Interviewer: A lone phenylalanine stands among the leucines and valines of this site on large ribosomal subunit protein uL10, from Candidatus Tectomicrobia. The target sequence is MADKAETVAALHAKFGAVKGAVVSDYRGLNVQEMSTLRKRLREVEVELHVVKNTLARRAAAETDFERIAESFVGPTSIAFTEGDVVAMAKVMTEYAKSEPKLEIRAGLAEGQALTPEQVAALAELPPREVLLAQALGSLKSPMSGLVGVLQGVVRQFVYVLNAIQQEKENQSS

The starting binder, a two-helix minibinder, is SGPLRVLAEYGRELLEILREIMREVEREYRREGIPEEALEEMKRELREIYEEVERNYRRVMRLLAAQ

Modelled complex:
């Protein structure tokens, strides 16, 4: 059995290495549901870890995760990515829609705390790989399809920007 | 501000992807022998899309600068 110091050290190293994270409450999810979530996250190179809150709070010291450490209450899981934060946000948000027992508590991106609403806003963007596949796939159909796909992406970008701006204004009053 | 920085990087990448798409469209149209008038119309539509992304990317950068 690894001792608590080893667990904290490993988690602390993880907290220092990642570009983004999503903290969620997994209360009520069964083993099958958790396995499904892990599989979907693995497809976008995101790790999911169930953590003990006291150890996670210790590990967060002197990392950007201090900004979201208050979310380490109750049954806690953390999704970690060293890559595409949008892809992670999308998987987590879509899963929570289909399995409402999973509740997103907070996120972290580029060293900054995200509210659950901001995580959901980022999830509305197509991931880069999806965007390229859609655009290149449209080249084999009437070119009006390409314009339509790209216009849709732009509308999503603008929608997300407006949502983030609105939420920022609400927080600043 | 974290979400704005993610959006800024996304916007920059989107502009790069659009430039790549514009080049690939021109290559494919010429390879398929599509008339120049149709190519120019497609280029104009793609440029309009590019400019809309660019305007909104500038919005993101202004919001970041105001922090």
């Amino acid at each position: 059995m690894a001792d608590k110091a080893e667990t904290v050290a490993a988690l602390h190293a993880k907290f220092g290495a990642v570009k983004g994270a999503v903290v969620s409450d997994y209360r009520g999810l069964n083993v099958q549901e958790m396995s499904t979530l892990r599989k979907r996250l693995r497809e976008v190179e995101v790790e999911l870890h169930v953590v003990k809150n006291t150890l996670a709070r210790r590990a967060a010291a002197e990392t950007d995760f201090e900004r979201i450490a208050e979310s380490f209450v109750g049954p806690t899981s953390i999704a970690f990515t060293e890559g595409d934060v949008v892809a992670m946000a999308k998987v987590m948000t879509e899963y929570a829609k289909s399995e409402p027992k999973l509740e997103i508590r907070a996120g972290l991106a580029e060293g900054q705390a995200l509210t659950p609403e901001q995580v959901a806003a980022l999830a509305e963007l197509p991931p880069r790989e999806v965007l390229l596949a859609q655009a290149l796939g449209s080249l084999k159909s009437p070119m009006s399809g390409l314009v339509g796909v790209l216009q849709g992406v732009v509308r999503q970008f603008v929608y997300v920007l407006n949502a983030i701006q609105q939420e920022k204004e609400n927080q600043s009053s | 501000s974290g979400p704005l920085r993610v959006l800024a990087e996304y916007g920059r990448e989107l502009l790069e992807i659009l430039r790549e798409i514009m080049r690939e469209v021109e290559r494919e149209y010429r390879r398929e022998g599509i008339p120049e008038e149709a190519l120019e119309e497609m280029k104009r539509e793609l440029r309009e899309i590019y400019e809309e992304v660019e305007r909104n990317y500038r919005r993101v950068m202004r919001l970041l600068a105001a922090q």

Designer: That is the target's Phe157, which both binder helices reach. Every structure and outcome here is computed, not measured. Each mutant is compared with the parent sequence, the best design so far.

Interviewer: Binder Leu7, in the first helix, rests on target Leu125, Phe157 and Leu161; Glu52, in the second, on Val154. What would you expect from L7K with E52K?

Designer: Much weaker predicted binding, with no reliable placement on the target. Lysine probably suits these greasy surroundings poorly, though either mutation could be responsible.

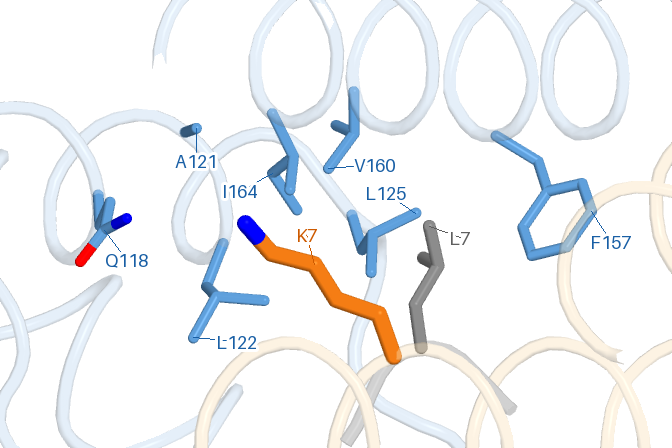
L7K overlaid on the parent's pose near target Leu125 and Phe157, with the old side chain gray, the new orange and target residues blue. Each close-up shows one of several predicted models, with close polar atoms joined by dashes; the description keeps to bonds found in a majority of the models.

Interviewer: Binder Ile17 lies against target Leu131 and Leu132. Should I17D be avoided?

Designer: No, predicted binding improves, and we keep it. Asp17 forms a salt bridge with target Arg128, which apparently outweighs the lost hydrophobic contact.

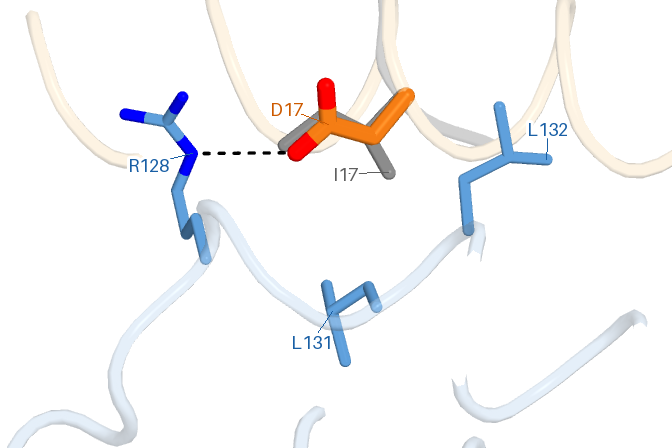
I17D beside target Arg128, Leu131 and Leu132.

Interviewer: Binder Pro3 touches target Leu114, Gln118 and Ile164. Is P3A a gain-of-binding mutant?

Designer: Yes, in the model, and it carries forward. Ala3 gives up Leu114, while binder Leu7 gains target Leu122. Perhaps removing the rigid ring lets the helix settle.

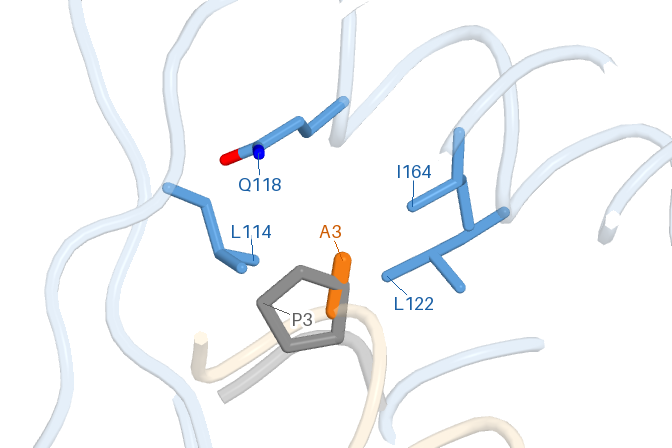
P3A among target Leu114, Gln118, Leu122 and Ile164.

Interviewer: Binder Arg5 meets target Glu110 and Gln112. Tyr10 covers Leu125, Pro126, Arg128 and Phe157, hydrogen-bonding to Pro126's backbone. Which way does R5G with Y10E shift affinity?

Designer: Sharply downward, by prediction. Gly5 only grazes Glu110, and Glu10 loses the hydrogen bond and approaches the target's like-charged Asp84. Glycine may also loosen the helix.

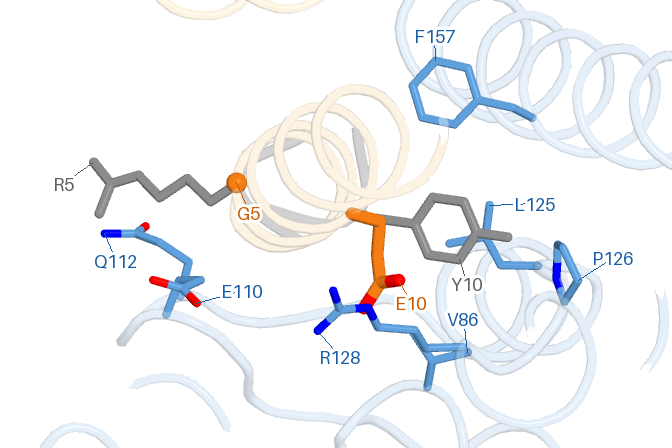
R5G and Y10E with target Glu110, Pro126 and Phe157.

Interviewer: Take Tyr10 again, plus binder Leu14 on target Val153, Leu46 skimming Leu150, and Val60 on Leu161. What about Y10Q, L14D, L46I and V60I together?

Designer: Expect far weaker binding; no dependable pose emerges. Losing the ring and putting charge against valine are plausible causes, but neither is isolated.

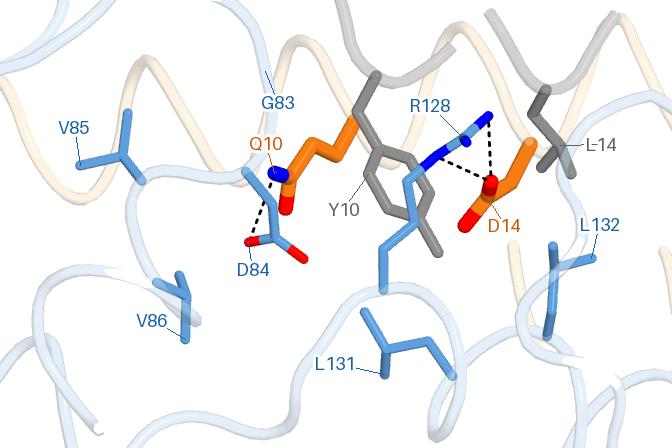
Y10Q and L14D near target Val86, Arg128 and Leu131.

Interviewer: Binder Gly11 grazes target Phe157, and Ile21 sits against Leu132, Ala135 and Leu150. Should we avoid G11Q with I21A?

Designer: Yes, predicted binding falls steeply, and the pose becomes uncertain. Alanine may leave a hollow, or glutamine may crowd the interface.

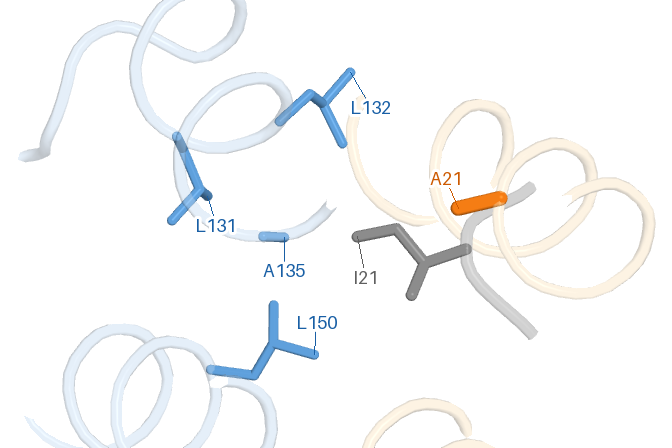
I21A with target Leu132, Ala135 and Leu150.

Interviewer: Binder Gly2 skims target Ala109 and Gln112 through Leu114, Glu13 pairs with Arg128, Tyr29 touches Met143, and Tyr57 brushes Phe157. Do G2D, E13F, Y29F and Y57E gain binding?

Designer: No, the predicted loss is large. Asp2 hydrogen-bonds to target Ala113's backbone, but Phe13 cannot keep the salt bridge, and binder Leu7 loses Leu122 and Ile164. Those losses may dominate.

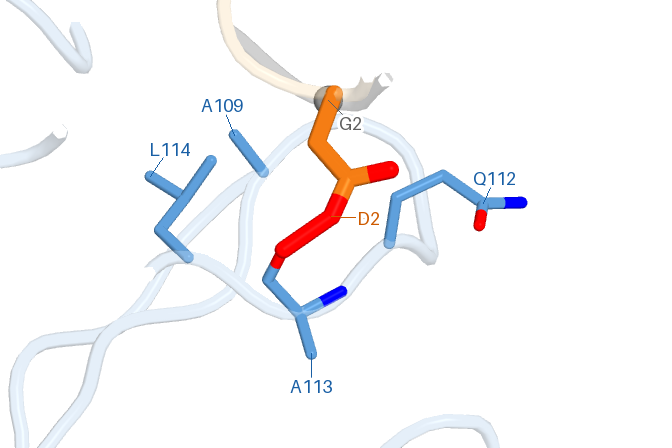
G2D beside target Gln112, Ala113 and Leu114.

Interviewer: Binder Tyr29 and Val60 contact target Met143 and Leu161, respectively. Predict the direction for Y29W with V60L.

Designer: Neither; affinity likely stays similar, and the parent sequence stands. Both larger residues keep their partners, while binder Leu7 loses some packing. Extra bulk seems to buy nothing.

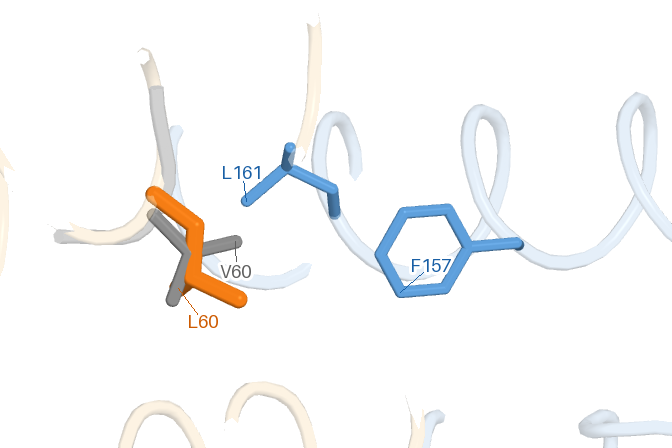
V60L near target Phe157 and Leu161.

Interviewer: Binder Glu45 leans on target Val147, and the terminal Gln67 just reaches Lys168. What would E45R with Q67E do?

Designer: Probably strengthen binding, so both stay. Arg45 still meets Val147, and Glu67 forms a salt bridge with Lys168. That pairing is the likelier explanation, though not separately tested.

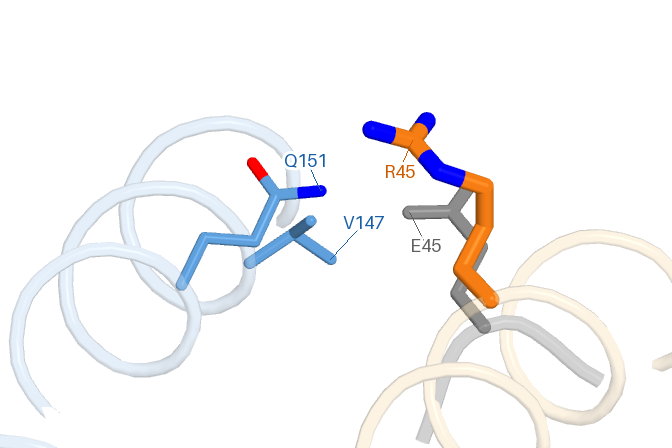
E45R beside target Val147 and Gln151.

Interviewer: Binder Gly11 lies near target Phe157, and Leu63 rests on Gln165. Is G11F with L63S one to avoid?

Designer: Yes, modelled binding drops. Phe11 packs against Phe157 and Ser63 hydrogen-bonds to Gln165, but binder Leu7 loses Phe157 and Ile164. The added ring may displace it.

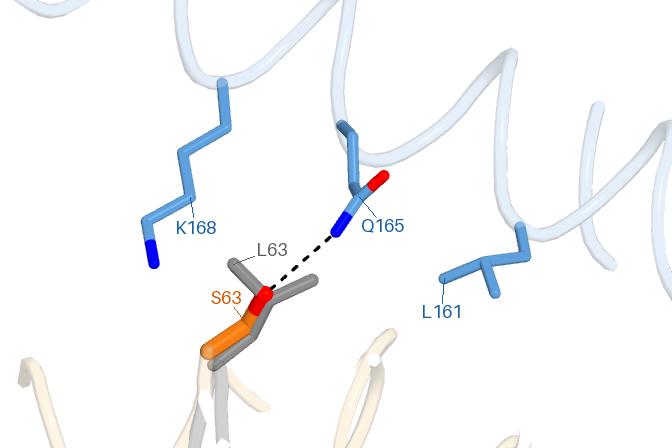
L63S near target Leu161, Gln165 and Lys168.

Interviewer: Binder Asp17 pairs with target Arg128, while Met61 has no lasting contact. Does D17L with M61E count as a gain?

Designer: No, it is predicted to lose binding. Leu17 recovers target Leu131 and Leu132 but sacrifices the salt bridge, again suggesting that charge matters more here. Glu61 stays out of contact.

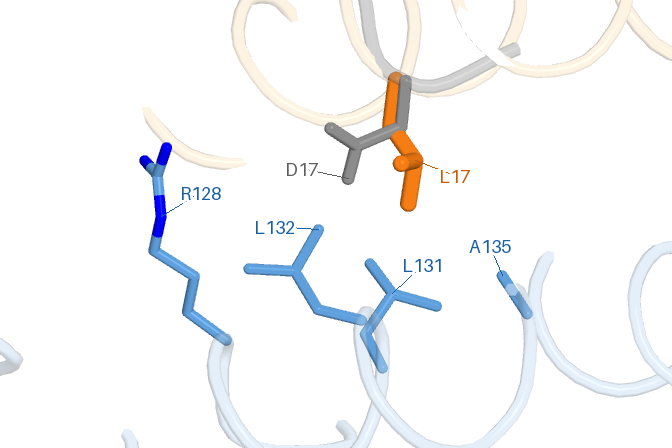
D17L with target Arg128, Leu131 and Leu132.

Interviewer: Binder Val6 touches target Val85 and Leu122. Where does V6Y send affinity?

Designer: Likely downward. Tyr6 reaches target Val85, Val86, Glu110 and Leu125 but leaves Leu122. Despite its wider reach, the ring may fit less well.

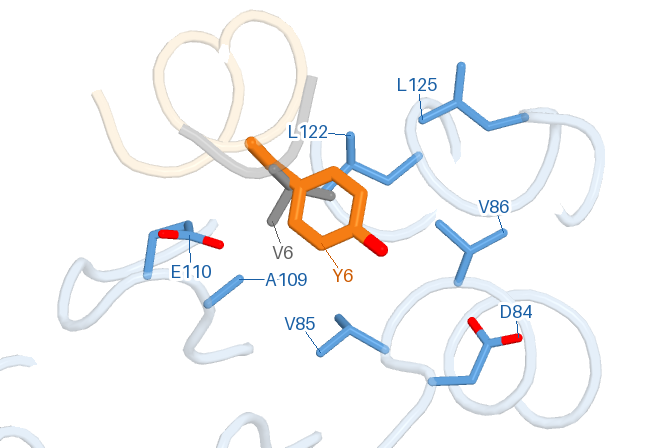
V6Y among target Val85, Glu110, Leu122 and Leu125.

Interviewer: Binder Gly2 skims the target's strands, Leu4 meets Ile164 and Lys168, Glu9 pairs with Lys19 near Glu110, and Glu13 pairs with Arg128. What do you expect from G2Q, L4W, E9Q and E13N?

Designer: Weaker binding, probably. Gln2 reaches target Lys168, and Trp4 spreads over Leu161, Ile164 and Gln165. Both salt bridges vanish, however, which may cost more than that packing earns.

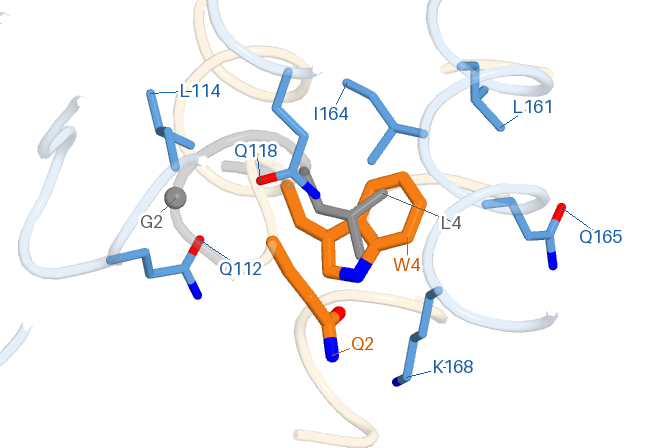
G2Q and L4W near target Leu161, Ile164 and Lys168.

Interviewer: Binder Leu14 contacts target Val153, and Asp17 pairs with Arg128. Should L14M with D17W be avoided?

Designer: Yes, computed binding declines. Met14 adds target Val154 and Phe157, while Trp17 lies against Arg128 and Leu131. The missing charge pair is again a plausible cause.

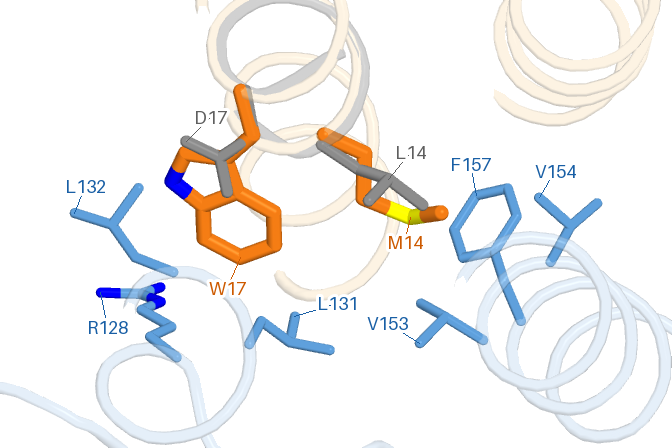
L14M and D17W with target Arg128, Val153 and Phe157.

Interviewer: Binder Leu18 rests on target Leu150. Is L18K a gain-of-binding mutant?

Designer: No, the prediction is a loss. Lys18 holds no stable contact, and binder Ile21 slips off target Ala135. This spot apparently needs a hydrophobic side chain.

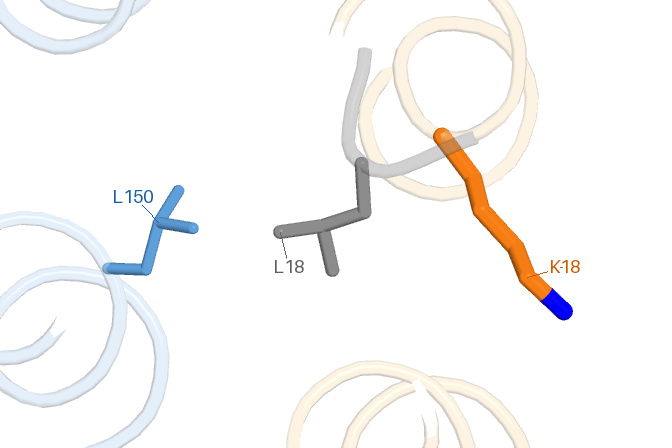
L18K beside target Leu150.

Interviewer: Binder Glu9 sits by target Lys19 and Glu110, Glu13 pairs with Arg128, Arg19 has no regular partner, and Glu24 touches Leu136. Predict the direction for E9R, E13D, R19E and E24A.

Designer: Upward, in the model, and all four are kept. Arg9 trades target Lys19 for a salt bridge with Glu110, and Asp13 retains Arg128. Glu19 remains unengaged, and Ala24 skims Leu136 and Leu139. Turning repulsion into attraction at Glu110 may explain the gain.

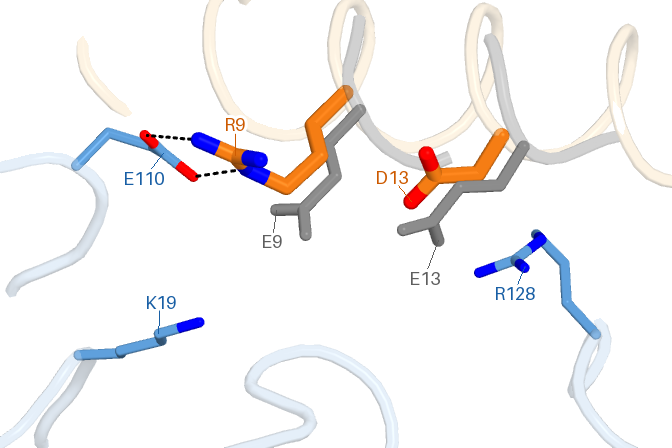
E9R and E13D with target Lys19, Glu110 and Arg128.

Interviewer: Binder Arg5 lies against target Glu110 and Gln112. What would you expect from R5H?

Designer: Roughly unchanged predicted binding, so Arg5 stays. His5 keeps Glu110 alone, suggesting that the Gln112 contact adds little.

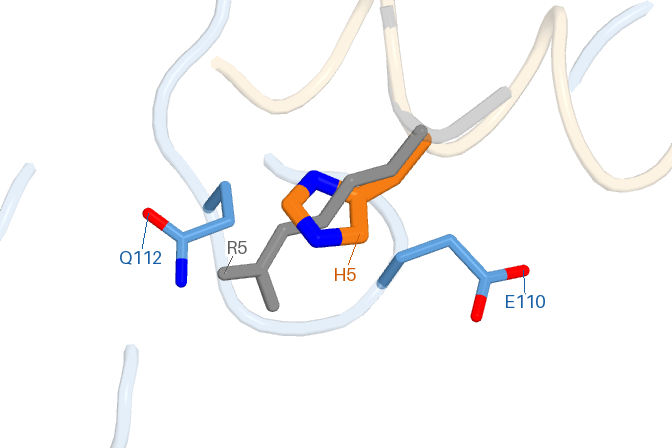
R5H near target Glu110 and Gln112.

Interviewer: Binder Glu28 touches target Leu139, and Ile34, in the connecting loop, has no consistent contact. Should E28Q with I34K be avoided?

Designer: No, predicted binding rises, and both are adopted. Gln28 still touches Leu139 and Lys34 stays free, so the contacts don't explain the gain.

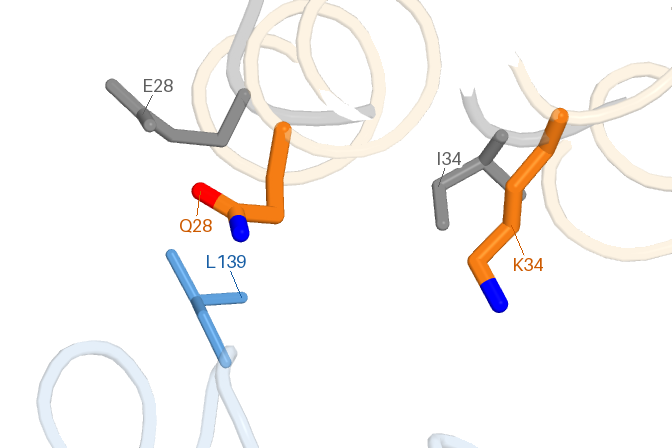
E28Q and I34K, with target Leu139.

Interviewer: Which design comes out best?

Designer: That mutant, which combines P3A, E9R, E13D, I17D, R19E, E24A, E28Q, I34K, E45R and Q67E. Its interface is confidently modelled, and its predicted binding is far better than the starting binder's. Its sequence is SGALRVLARYGRDLLEDLEEIMRAVERQYRREGKPEEALEEMKRRLREIYEEVERNYRRVMRLLAAE

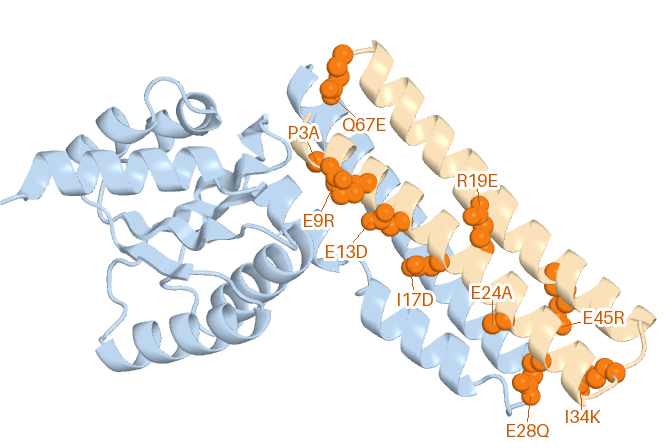
The final complex, with the target pale blue, the binder pale orange and side chains that differ from the start as orange spheres.

Interviewer: What does this target want from a binder?

Designer: The predictions favor a hydrophobic core with matched charges around it. Binder Leu7 and Tyr10 cover the area around target Leu125 and Phe157, with the tyrosine also bonding to Pro126's backbone. Binder Leu14, Leu18, Ile21, Ile49, Val53 and Val60 line the target helix from Val147 to Leu161.

At the edges, they favor acids at binder positions 13 and 17 for target Arg128, arginine at 9 for Glu110, and glutamate at 67 for Lys168. Alanine at 3, valine at 6 and glycine at 11 suit the first helix.

They disfavor charges in the core, shrinking Tyr10 or Ile21, bulky rings at 6 or 11, and trading the Arg128 salt bridges for more packing. Much of that is inferred from combined mutations; the clearest single-mutation support is for Ala3, Val6, Asp17 and Leu18.